The binder, a 78-residue minibinder, covers a partly helical, partly looped surface near the C-terminus of an ABM domain-containing protein from Alphaproteobacteria. All structures and outcomes here are computed, so every effect on binding is a prediction rather than a measurement.

Target sequence: MTLILAGTIRIAPERLADLRPHLRAQVENTRAEPGCLDYALTEDPLDPGLIRVYEHFESEAALEHHRATPHMAAWRAACAELGVHGRDLQSFDISAYRKI

Starting binder: SALARERRKLLEDLAIFAAAIVIGIRRVRQLKESGDADESDIRFAEEDLAQFIENFLLYSRRLAEVERRMRERGESLQ

Here is the predicted structure of the unmutated complex.
């Protein structure tokens, strides 16, 4: 059974340029994790400052490992410094996964 | 050595967690003092801070074990 986390976070649009290097680093480092099936942080093209979050982990243990990584702490600290707010994510347990 | 490489990585990781703790304390204080922060943002900031502290302690225990194993093998910690 795999896990999907999906939702949004927000930042003031004028701080986006400062956030972008951190977005890249978080995506790169998380995708390198053994239990990460997919990971994305994407800017919404119609709503400046809205960032859509998509995370796919192979198990709860993989997600727990992800939350304990130093790059996750670095990402959360950068978010705090840049005023990221409004974290709103949902978790979905996936009993079947296939490529369509 | 593999232990020496692991020790260096753990020290780097602990520095990241320590910095995150300082930032986390400041963020929680800022949100509570602003008077208009969303309660969920405060809760997430407190949860993040708790996670940083927990991970700092976890990595510190692993570092102590790695250093113990290095001393048993006669490897320098410097």
């Amino acid at each position: 059974m795999t896990l999907i986390l999906a939702g949004t976070i927000r930042i003031a649009p004028e701080r986006l340029a400062d956030l972008r290097p951190h977005l890249r680093a978080q995506v790169e480092n998380t995708r390198a994790e053994p239990g990460c099936l997919d990971y994305a942080l994407t800017e919404d093209p119609l709503d400046p400052g809205l960032i859509r979050v998509y995370e796919h982990f192979e198990s709860e243990a993989a997600l727990e490992h992800h939350r304990a990584t130093p790059h996750m702490a670095a990402w959360r600290a950068a978010c705090a410094e840049l005023g990221v707010h409004g974290r709103d994510l949902q978790s979905f347990d996936i009993s079947a996964y296939r490529k369509i | 050595s593999a232990l020496a490489r692991e020790r260096r990585k753990l020290l780097e990781d602990l520095a990241i967690f320590a910095a995150a703790i300082v930032i986390g304390i400041r963020r929680v204080r800022q949100l509570k003092e602003s008077g208009d922060a969303d309660e969920s943002d405060i809760r997430f900031a407190e949860e993040d801070l708790a996670q940083f502290i927990e991970n700092f302690l976890l990595y510190s225990r692993r570092l102590a074990e790695v250093e113990r194993r290095m001393r048993e093998r006669g490897e320098s910690l410097q």

On the target, Pro70, Ala73, Ala77 and Ala80 form a low, nonpolar strip flanked by charged Arg76 and Glu81, with a loop beyond them carrying His85, Gly86 and Arg87. The binder's first helix runs along the strip, and its second reaches from target Ala68 to the loop. Each step edits the binder and is compared with the incumbent, the best design so far.

## Step 1: Phe17→Lys + Asp48→Glu + Asn55→Leu

Binder Phe17 rests against target Thr69, Pro70 and Ala73, Asp48 forms salt bridges with target Arg76 and Arg87, and Asn55 touches target Ala68. The variant is predicted to be strongly destabilizing for binding, and no reliable pose emerges. Placing a charged lysine on a nonpolar patch is one plausible cause, but the three edits cannot be separated.

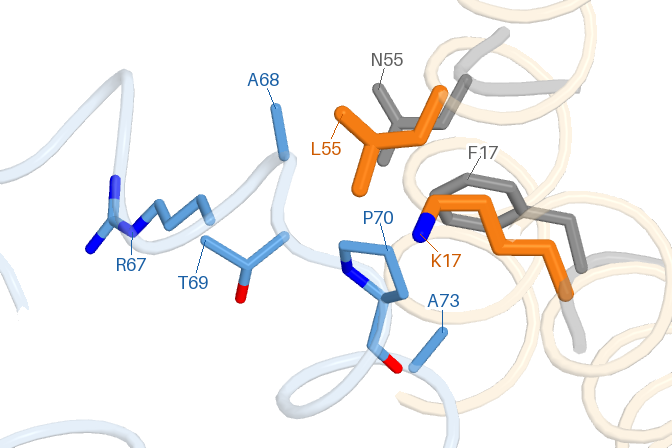
Phe17→Lys and Asn55→Leu are overlaid on the earlier pose near target Ala68, Thr69, Pro70 and Ala73, with old side chains gray, new ones orange and target residues blue. Dashes in these pictures mark polar contacts in a single prediction; some don't hold up in repeat predictions, and the text doesn't count them.

## Step 2: Asp48→Tyr

This time Asp48, the second helix's partner for target Arg76 and Arg87, changes alone. Predicted binding deteriorates sharply versus the incumbent, with no settled placement on the target. Tyrosine removes the negative charge and adds a large ring, so the arginines probably need a compact, acidic partner here.

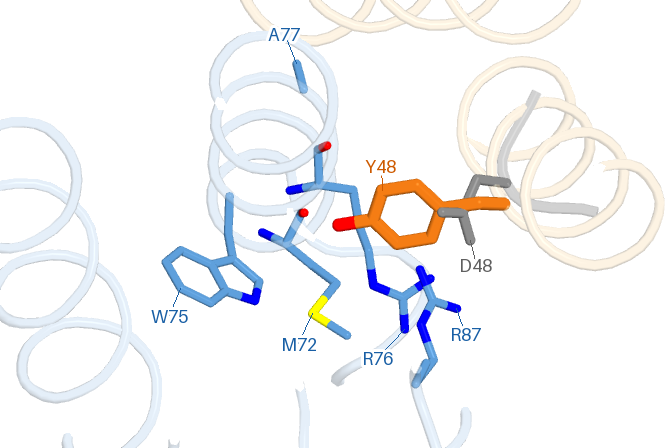
Asp48→Tyr is overlaid on the earlier pose beside target Arg76 and Arg87.

## Step 3: Ile16→Thr + Ile23→Lys + Arg26→Lys

In the first helix, Ile16 contacts target Pro70, Ile23 lies against target Ala77 and Glu81, and Arg26 pairs with that glutamate. The computed change in binding is a large decrease, and the binder's position becomes uncertain. Lysine keeps the charge at position 26, so the loss of hydrophobic packing from both isoleucines is the likelier, though unproven, explanation.

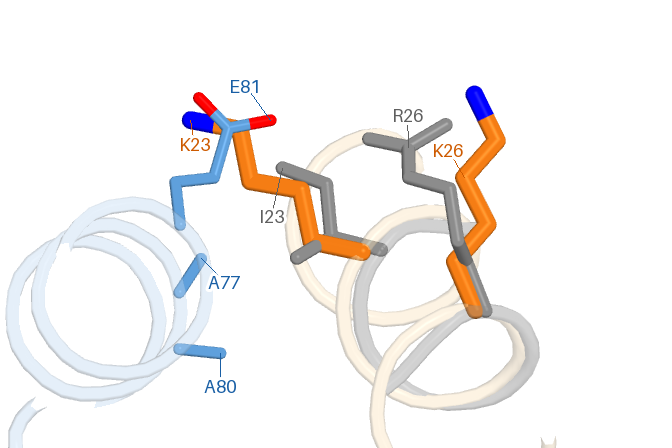
Ile23→Lys and Arg26→Lys are overlaid on the earlier pose near target Ala77, Ala80 and Glu81.

## Step 4: Arg27→Leu + Asp41→Glu + Phe52→Lys

Binder Arg27 leans on target Ala80, Asp41 touches target His85 and hydrogen-bonds to the Gly86 backbone, and Phe52 covers target Ala73 and Arg76. These edits are predicted to reduce affinity greatly, leaving no dependable model of the complex. Lys52 could be repelled by target Arg76, and Glu41 may overshoot the backbone it needs to reach. The starting design remains the incumbent.

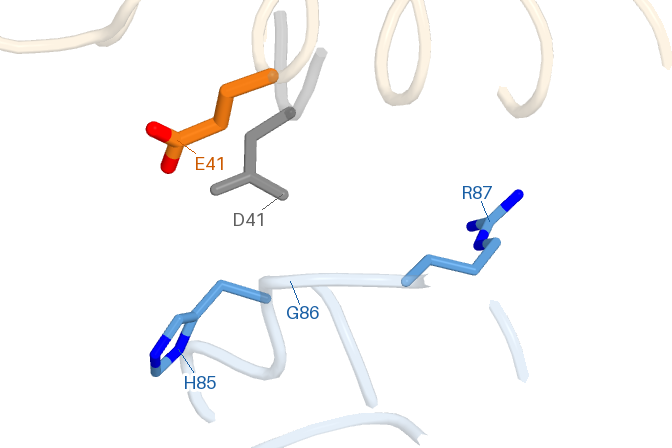
Asp41→Glu is overlaid on the earlier pose beside target His85, Gly86 and Arg87.

## Step 5: Phe44→Asn + Phe52→Thr + Asn55→Gly

Along the second helix, Phe44 lies against target Arg87, Phe52 against target Ala73 and Arg76, and Asn55 against target Ala68. The modelled verdict is that this combination stabilizes binding, and all three edits are carried forward.

Asn44 keeps the contact with target Arg87 and adds hydrogen bonding involving the backbone. Thr52 still touches target Ala73 and now hydrogen-bonds to Arg76, while Gly55 only grazes Ala68. Elsewhere, binder Gln51 gains a hydrogen bond to target Arg76, Phe17 reaches target Ala68 and Ala20 meets target Ala73, although Tyr59 loses its hydrogen bond to the target's Ala68 backbone. Smaller side chains may let the helices settle closer while offering the arginines polar partners, but no single edit can take the credit.

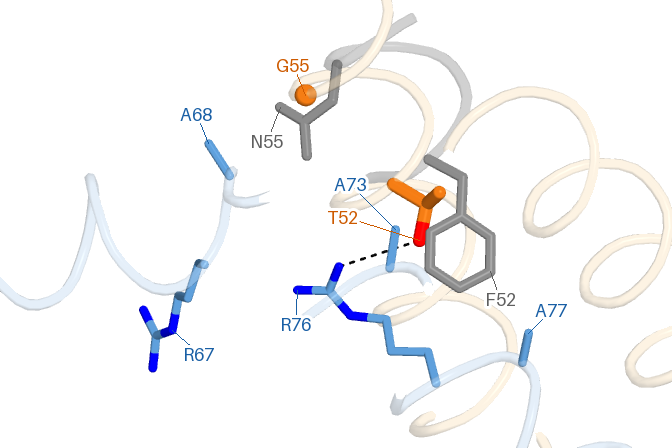
Phe52→Thr and Asn55→Gly are shown with target Ala68, Ala73 and Arg76.

## Step 6: Asp13→Thr + Gln51→Glu + Thr52→Glu

Binder Asp13 touches target Pro70. Gln51 and Thr52 both hydrogen-bond to target Arg76, and also contact target Arg67 and Ala73, respectively. Modelled binding deteriorates severely, and no credible pose is found. Acids near arginines might seem attractive, but Glu52 could push a charge against target Ala73, and the edit at position 13 may also contribute.

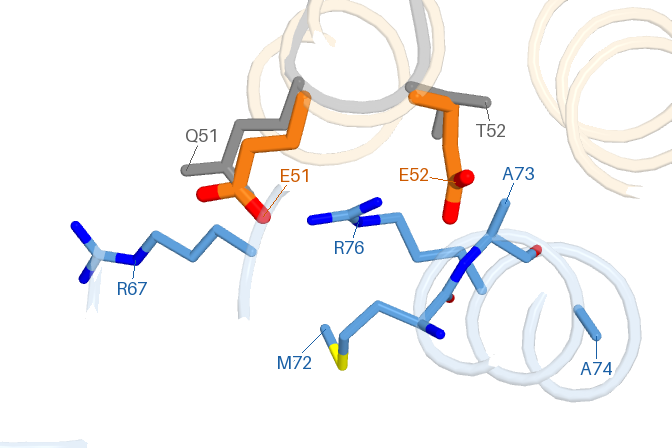
Gln51→Glu and Thr52→Glu are overlaid on the earlier pose near target Arg67, Ala73 and Arg76.

## Step 7: Ile16→Val + Asn44→Asp + Thr52→Phe

Binder Ile16 now contacts target Pro70 and Ala74, while Asn44 and Thr52 hydrogen-bond to target Arg87 and Arg76, respectively. The predicted change is a decrease in binding, milder than the earlier losses.

Val16 keeps the isoleucine's contacts. Asp44 and Phe52 still touch their arginines but make no hydrogen bonds to them. Binder Gln51 trades its bond with target Arg76 for one to the Arg67 backbone, and Phe17 leaves target Ala68. This suggests that the polar network matters, though the edits are not tested separately.

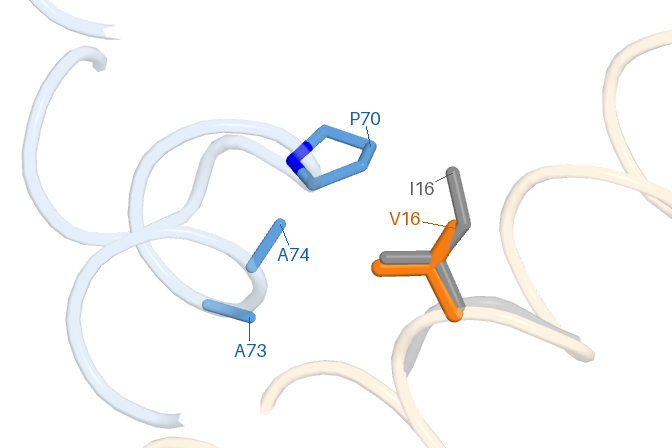
Ile16→Val is shown with target Pro70, Ala73 and Ala74.

## Step 8: Ala20→Ser

Binder Ala20 sits against target Ala73, midway along the nonpolar strip. Compared with the incumbent, serine is predicted to reduce affinity greatly. It still touches target Ala73, but the binder shifts position. A hydroxyl is probably costly to bury among alanines, whose side chains offer it no hydrogen-bonding partner.

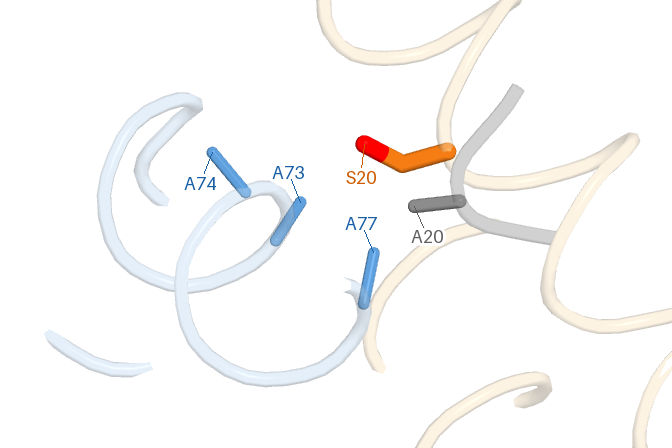
Ala20→Ser is shown with target Ala73, Ala74 and Ala77.

## Step 9: Asp13→Glu

Binder Asp13, which touches target Pro70, is lengthened by one methylene group. The edit is computed to be strongly destabilizing for binding, and the complex has no trustworthy pose. The charge is unchanged, so side-chain reach may matter, but the known contact does not explain so large an effect.

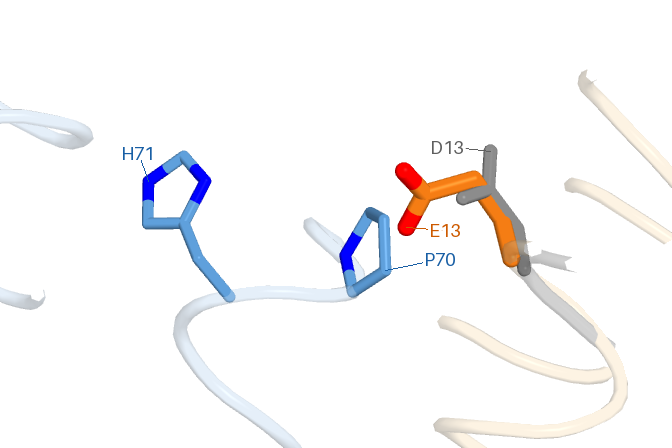
Asp13→Glu is overlaid on the earlier pose near target Pro70 and His71.

## Step 10: Arg8→Lys

Binder Arg8 lies early in the first helix and makes no lasting contact with the target. Predicted binding holds roughly steady, and the incumbent keeps its arginine. Lys8 is also clear of the target, so this exchange of positive side chains probably leaves the interface undisturbed.

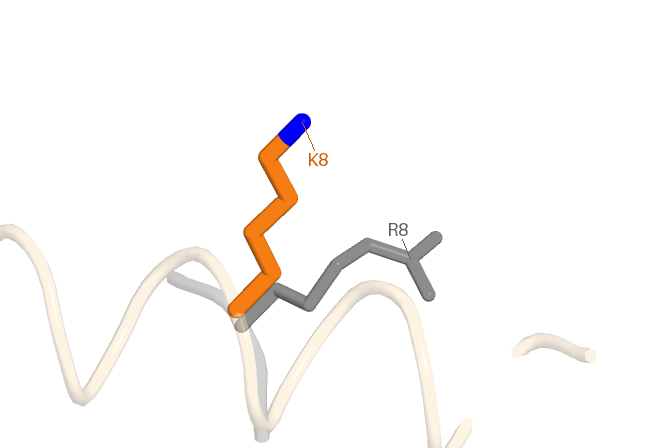
Arg8→Lys is shown with no target residue near enough to draw.

## Step 11: Ala20→Phe

The methyl group of binder Ala20, facing target Ala73, gives way to an aromatic ring. The modelled change in binding is a steep decrease, with no convincing pose. Phenylalanine is nonpolar but probably too large for the gap between the helices. Together with the serine result, this suggests that the position must be both small and nonpolar.

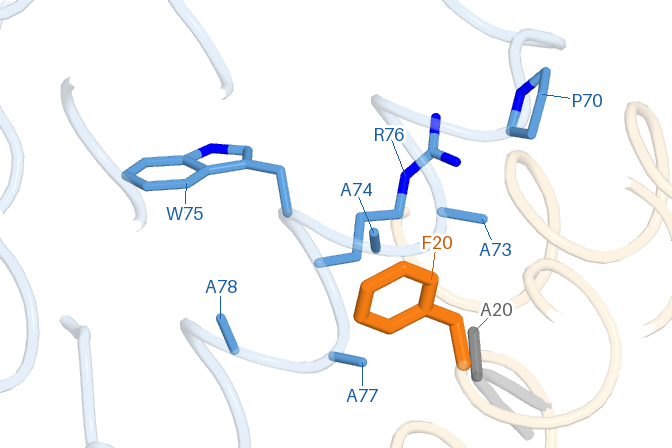
Ala20→Phe is overlaid on the earlier pose near target Ala73, Ala74 and Ala77.

## Step 12: Asp13→Glu + Ala20→Gln + Asp48→Lys

These binder residues contact target Pro70, Ala73 and the Arg76–Arg87 pair, respectively. Editing them together is expected to reduce affinity drastically, and the binder cannot be placed reliably. Glu13 already has that effect alone. Gln20 could add crowding and Lys48 repulsion from the arginines, but their contributions are masked.

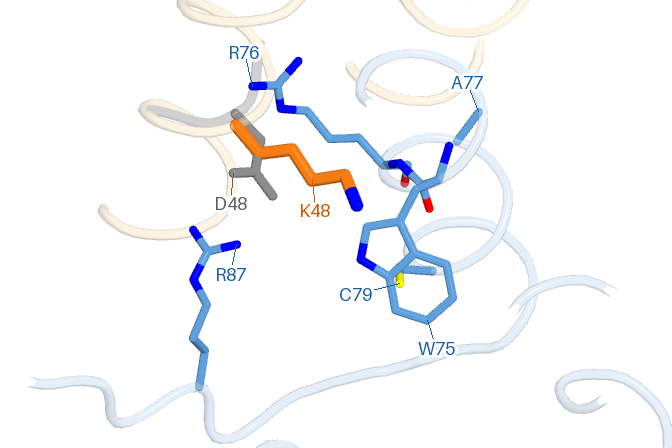
Asp48→Lys is overlaid on the earlier pose near target Arg76 and Arg87.

## Step 13: Gly55→Phe

Binder Gly55 makes only glancing contact with target Ala68. Phenylalanine is predicted to be highly destabilizing for binding, and the pose is left unresolved. The slight contact probably reflects glycine's lack of a side chain rather than spare room. The starting asparagine could be accommodated, but a ring may collide with the target.

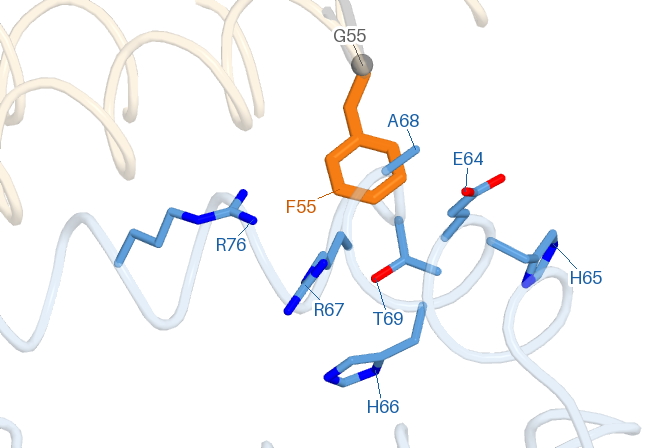
Gly55→Phe is overlaid on the earlier pose near target Arg67, Ala68 and Thr69.

## Step 14: Glu47→Lys

Binder Glu47 just brushes target Arg87. With its charge reversed, computed binding deteriorates sharply versus the incumbent.

Lys47 finds no lasting target contact, and the binder moves. Binder Asn44 loses its backbone hydrogen bond to target Arg87, Gln51 leaves target Arg67 and Phe17 leaves target Ala68. An acid near this arginine-rich surface may provide useful attraction even with little direct contact.

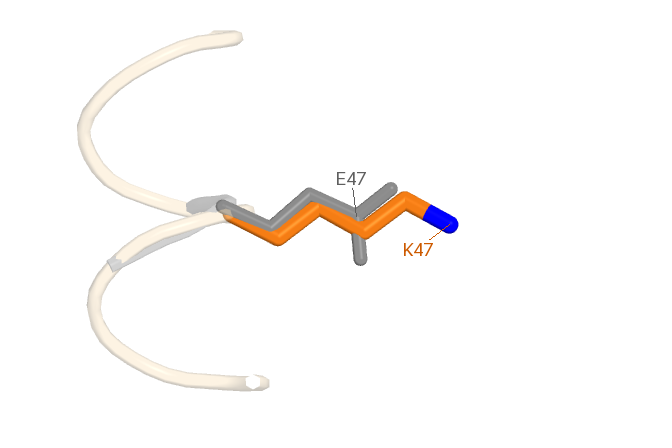
Glu47→Lys is shown with the old binder overlaid on the new pose and no target residue near enough to draw.

## Step 15: Ala20→Leu + Arg26→Val + Gln51→Tyr

Binder Ala20 faces target Ala73, Arg26 forms a salt bridge with target Glu81, and Gln51 touches target Arg67 while hydrogen-bonding to Arg76. The predicted change in binding is a large decrease.

Leu20 reaches target Ala73 and Ala74, but binder Ile16 loses target Pro70 and Ala74, and Ile23 loses target Ala77. Val26 gives up the salt bridge. Tyr51 touches both arginines but hydrogen-bonds to Arg67 instead, and binder Glu54 ends up near the like charge of target Glu64. Leucine may prop the first helix away from the strip, although the other edits could share the blame.

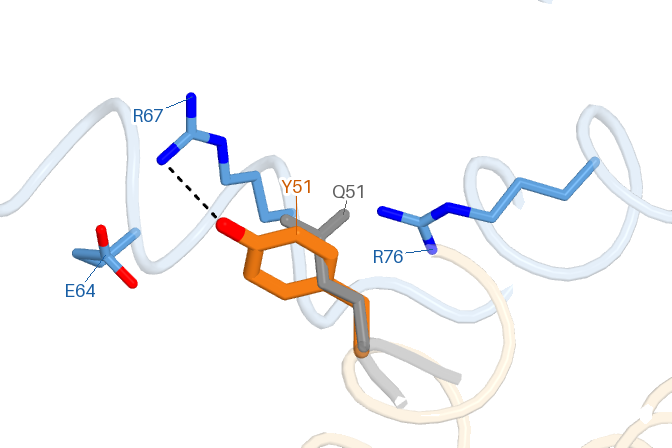
Gln51→Tyr is shown with target Glu64, Arg67 and Arg76.

## Step 16: Ala20→Phe + Ile23→Asn + Asp41→Leu

Binder Ala20 contacts target Ala73, Ile23 contacts target Ala77 and Glu81, and Asp41 holds the target loop at His85 and Gly86. The variant is predicted to reduce affinity severely and yields no well-defined complex. Phe20 alone suffices for this. Asn23 would also weaken nonpolar packing, and Leu41 has no hydrogen-bonding side chain, but their costs cannot be read here.

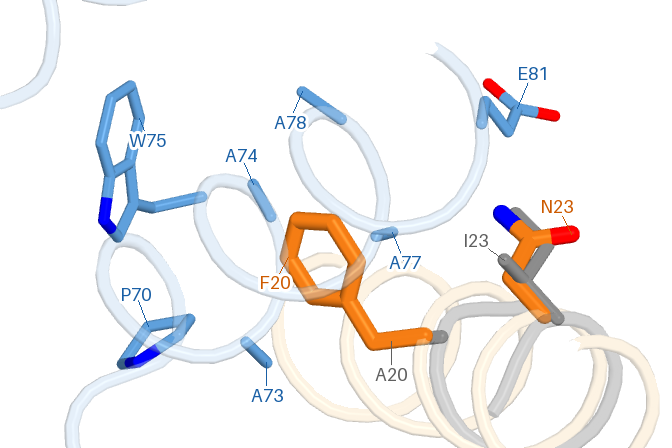
Ile23→Asn and Ala20→Phe are overlaid on the earlier pose near target Ala73, Ala77 and Glu81.

## Step 17: Ala20→Ser + Arg26→Lys + Leu58→Phe

Binder Ala20 meets target Ala73, Arg26 pairs with target Glu81, and Leu58 lightly touches target Ala68. The modelled verdict is strongly destabilizing for binding, with no assured pose. Ser20 alone is already predicted to be damaging but retains a pose, so Lys26, Phe58 or both may add to the disruption.

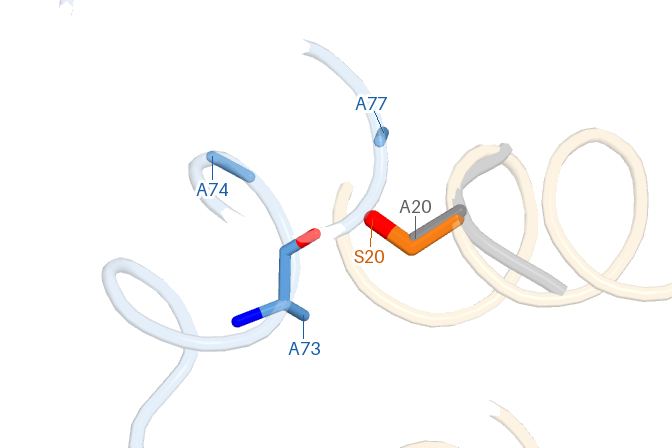
Ala20→Ser is overlaid on the earlier pose near target Ala73, Ala74 and Ala77.

## Step 18: Ala18→Lys

Binder Ala18, in the first helix, has no persistent contact with the target. Predicted binding improves over the incumbent, and the edit is kept.

Lys18 makes no persistent target contact either, while binder Phe17 loses its contact with target Ala68 and Thr52 its contact with target Ala73. These changes do not explain the gain, which may arise indirectly within the binder.

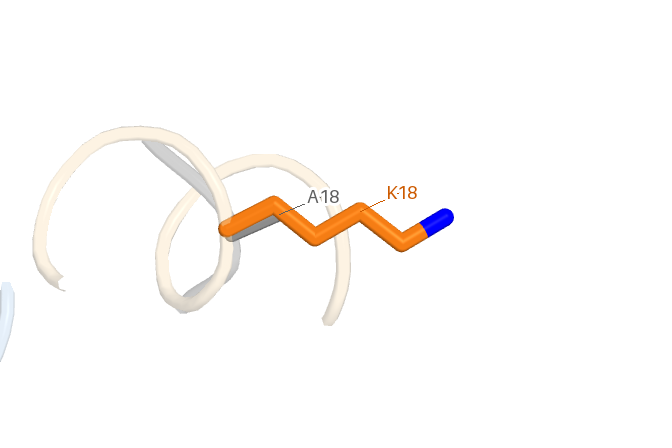
Ala18→Lys is shown with no target residue near enough to draw.

## The final design

The best design overall carries Ala18→Lys + Phe44→Asn + Phe52→Thr + Asn55→Gly. It is predicted to bind far better than the start, through a confidently modelled interface.

Final binder: SALARERRKLLEDLAIFKAAIVIGIRRVRQLKESGDADESDIRNAEEDLAQTIEGFLLYSRRLAEVERRMRERGESLQ

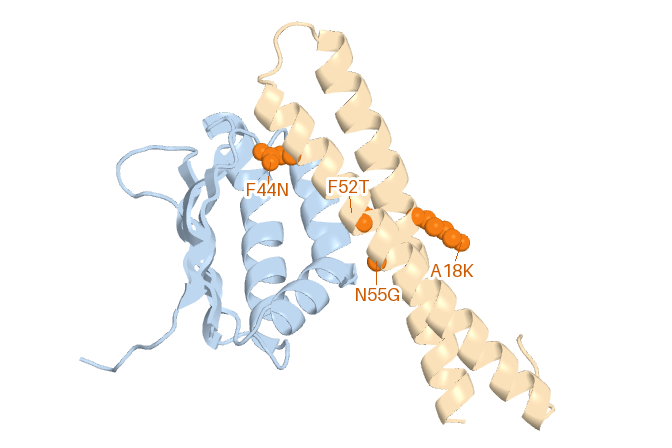
The whole final complex is shown with the target pale blue, the binder pale orange and the side chains that differ from the start as orange spheres.

## What this target wants

The predictions favor a first helix lying close along the target's nonpolar strip. Binder Ile16, Phe17 and Ile23 supply hydrophobic packing from target Pro70 to Ala77, and position 20 is best left as alanine, since both a hydroxyl and added bulk fare poorly. Aspartate is preferred to glutamate at position 13. In the final model, binder Tyr59 also touches target Pro70, and Arg27 hydrogen-bonds to the target's Val84 backbone.

On the second helix, the predictions favor compact polar and acidic side chains. Binder Asp41 holds the target's Gly86 backbone, Asn44 and Asp48 engage target Arg87, and Gln51 and Thr52 hydrogen-bond to target Arg76, with Gly55 leaving room at Ala68. Support for Asn44, Thr52 and Gly55 applies to them as a group, and the predicted benefit of Lys18 remains unexplained.

The clearest things to avoid are aromatic rings at binder positions 20, 48 and 55, serine at 20, and a positive charge at 47 near the target's arginines.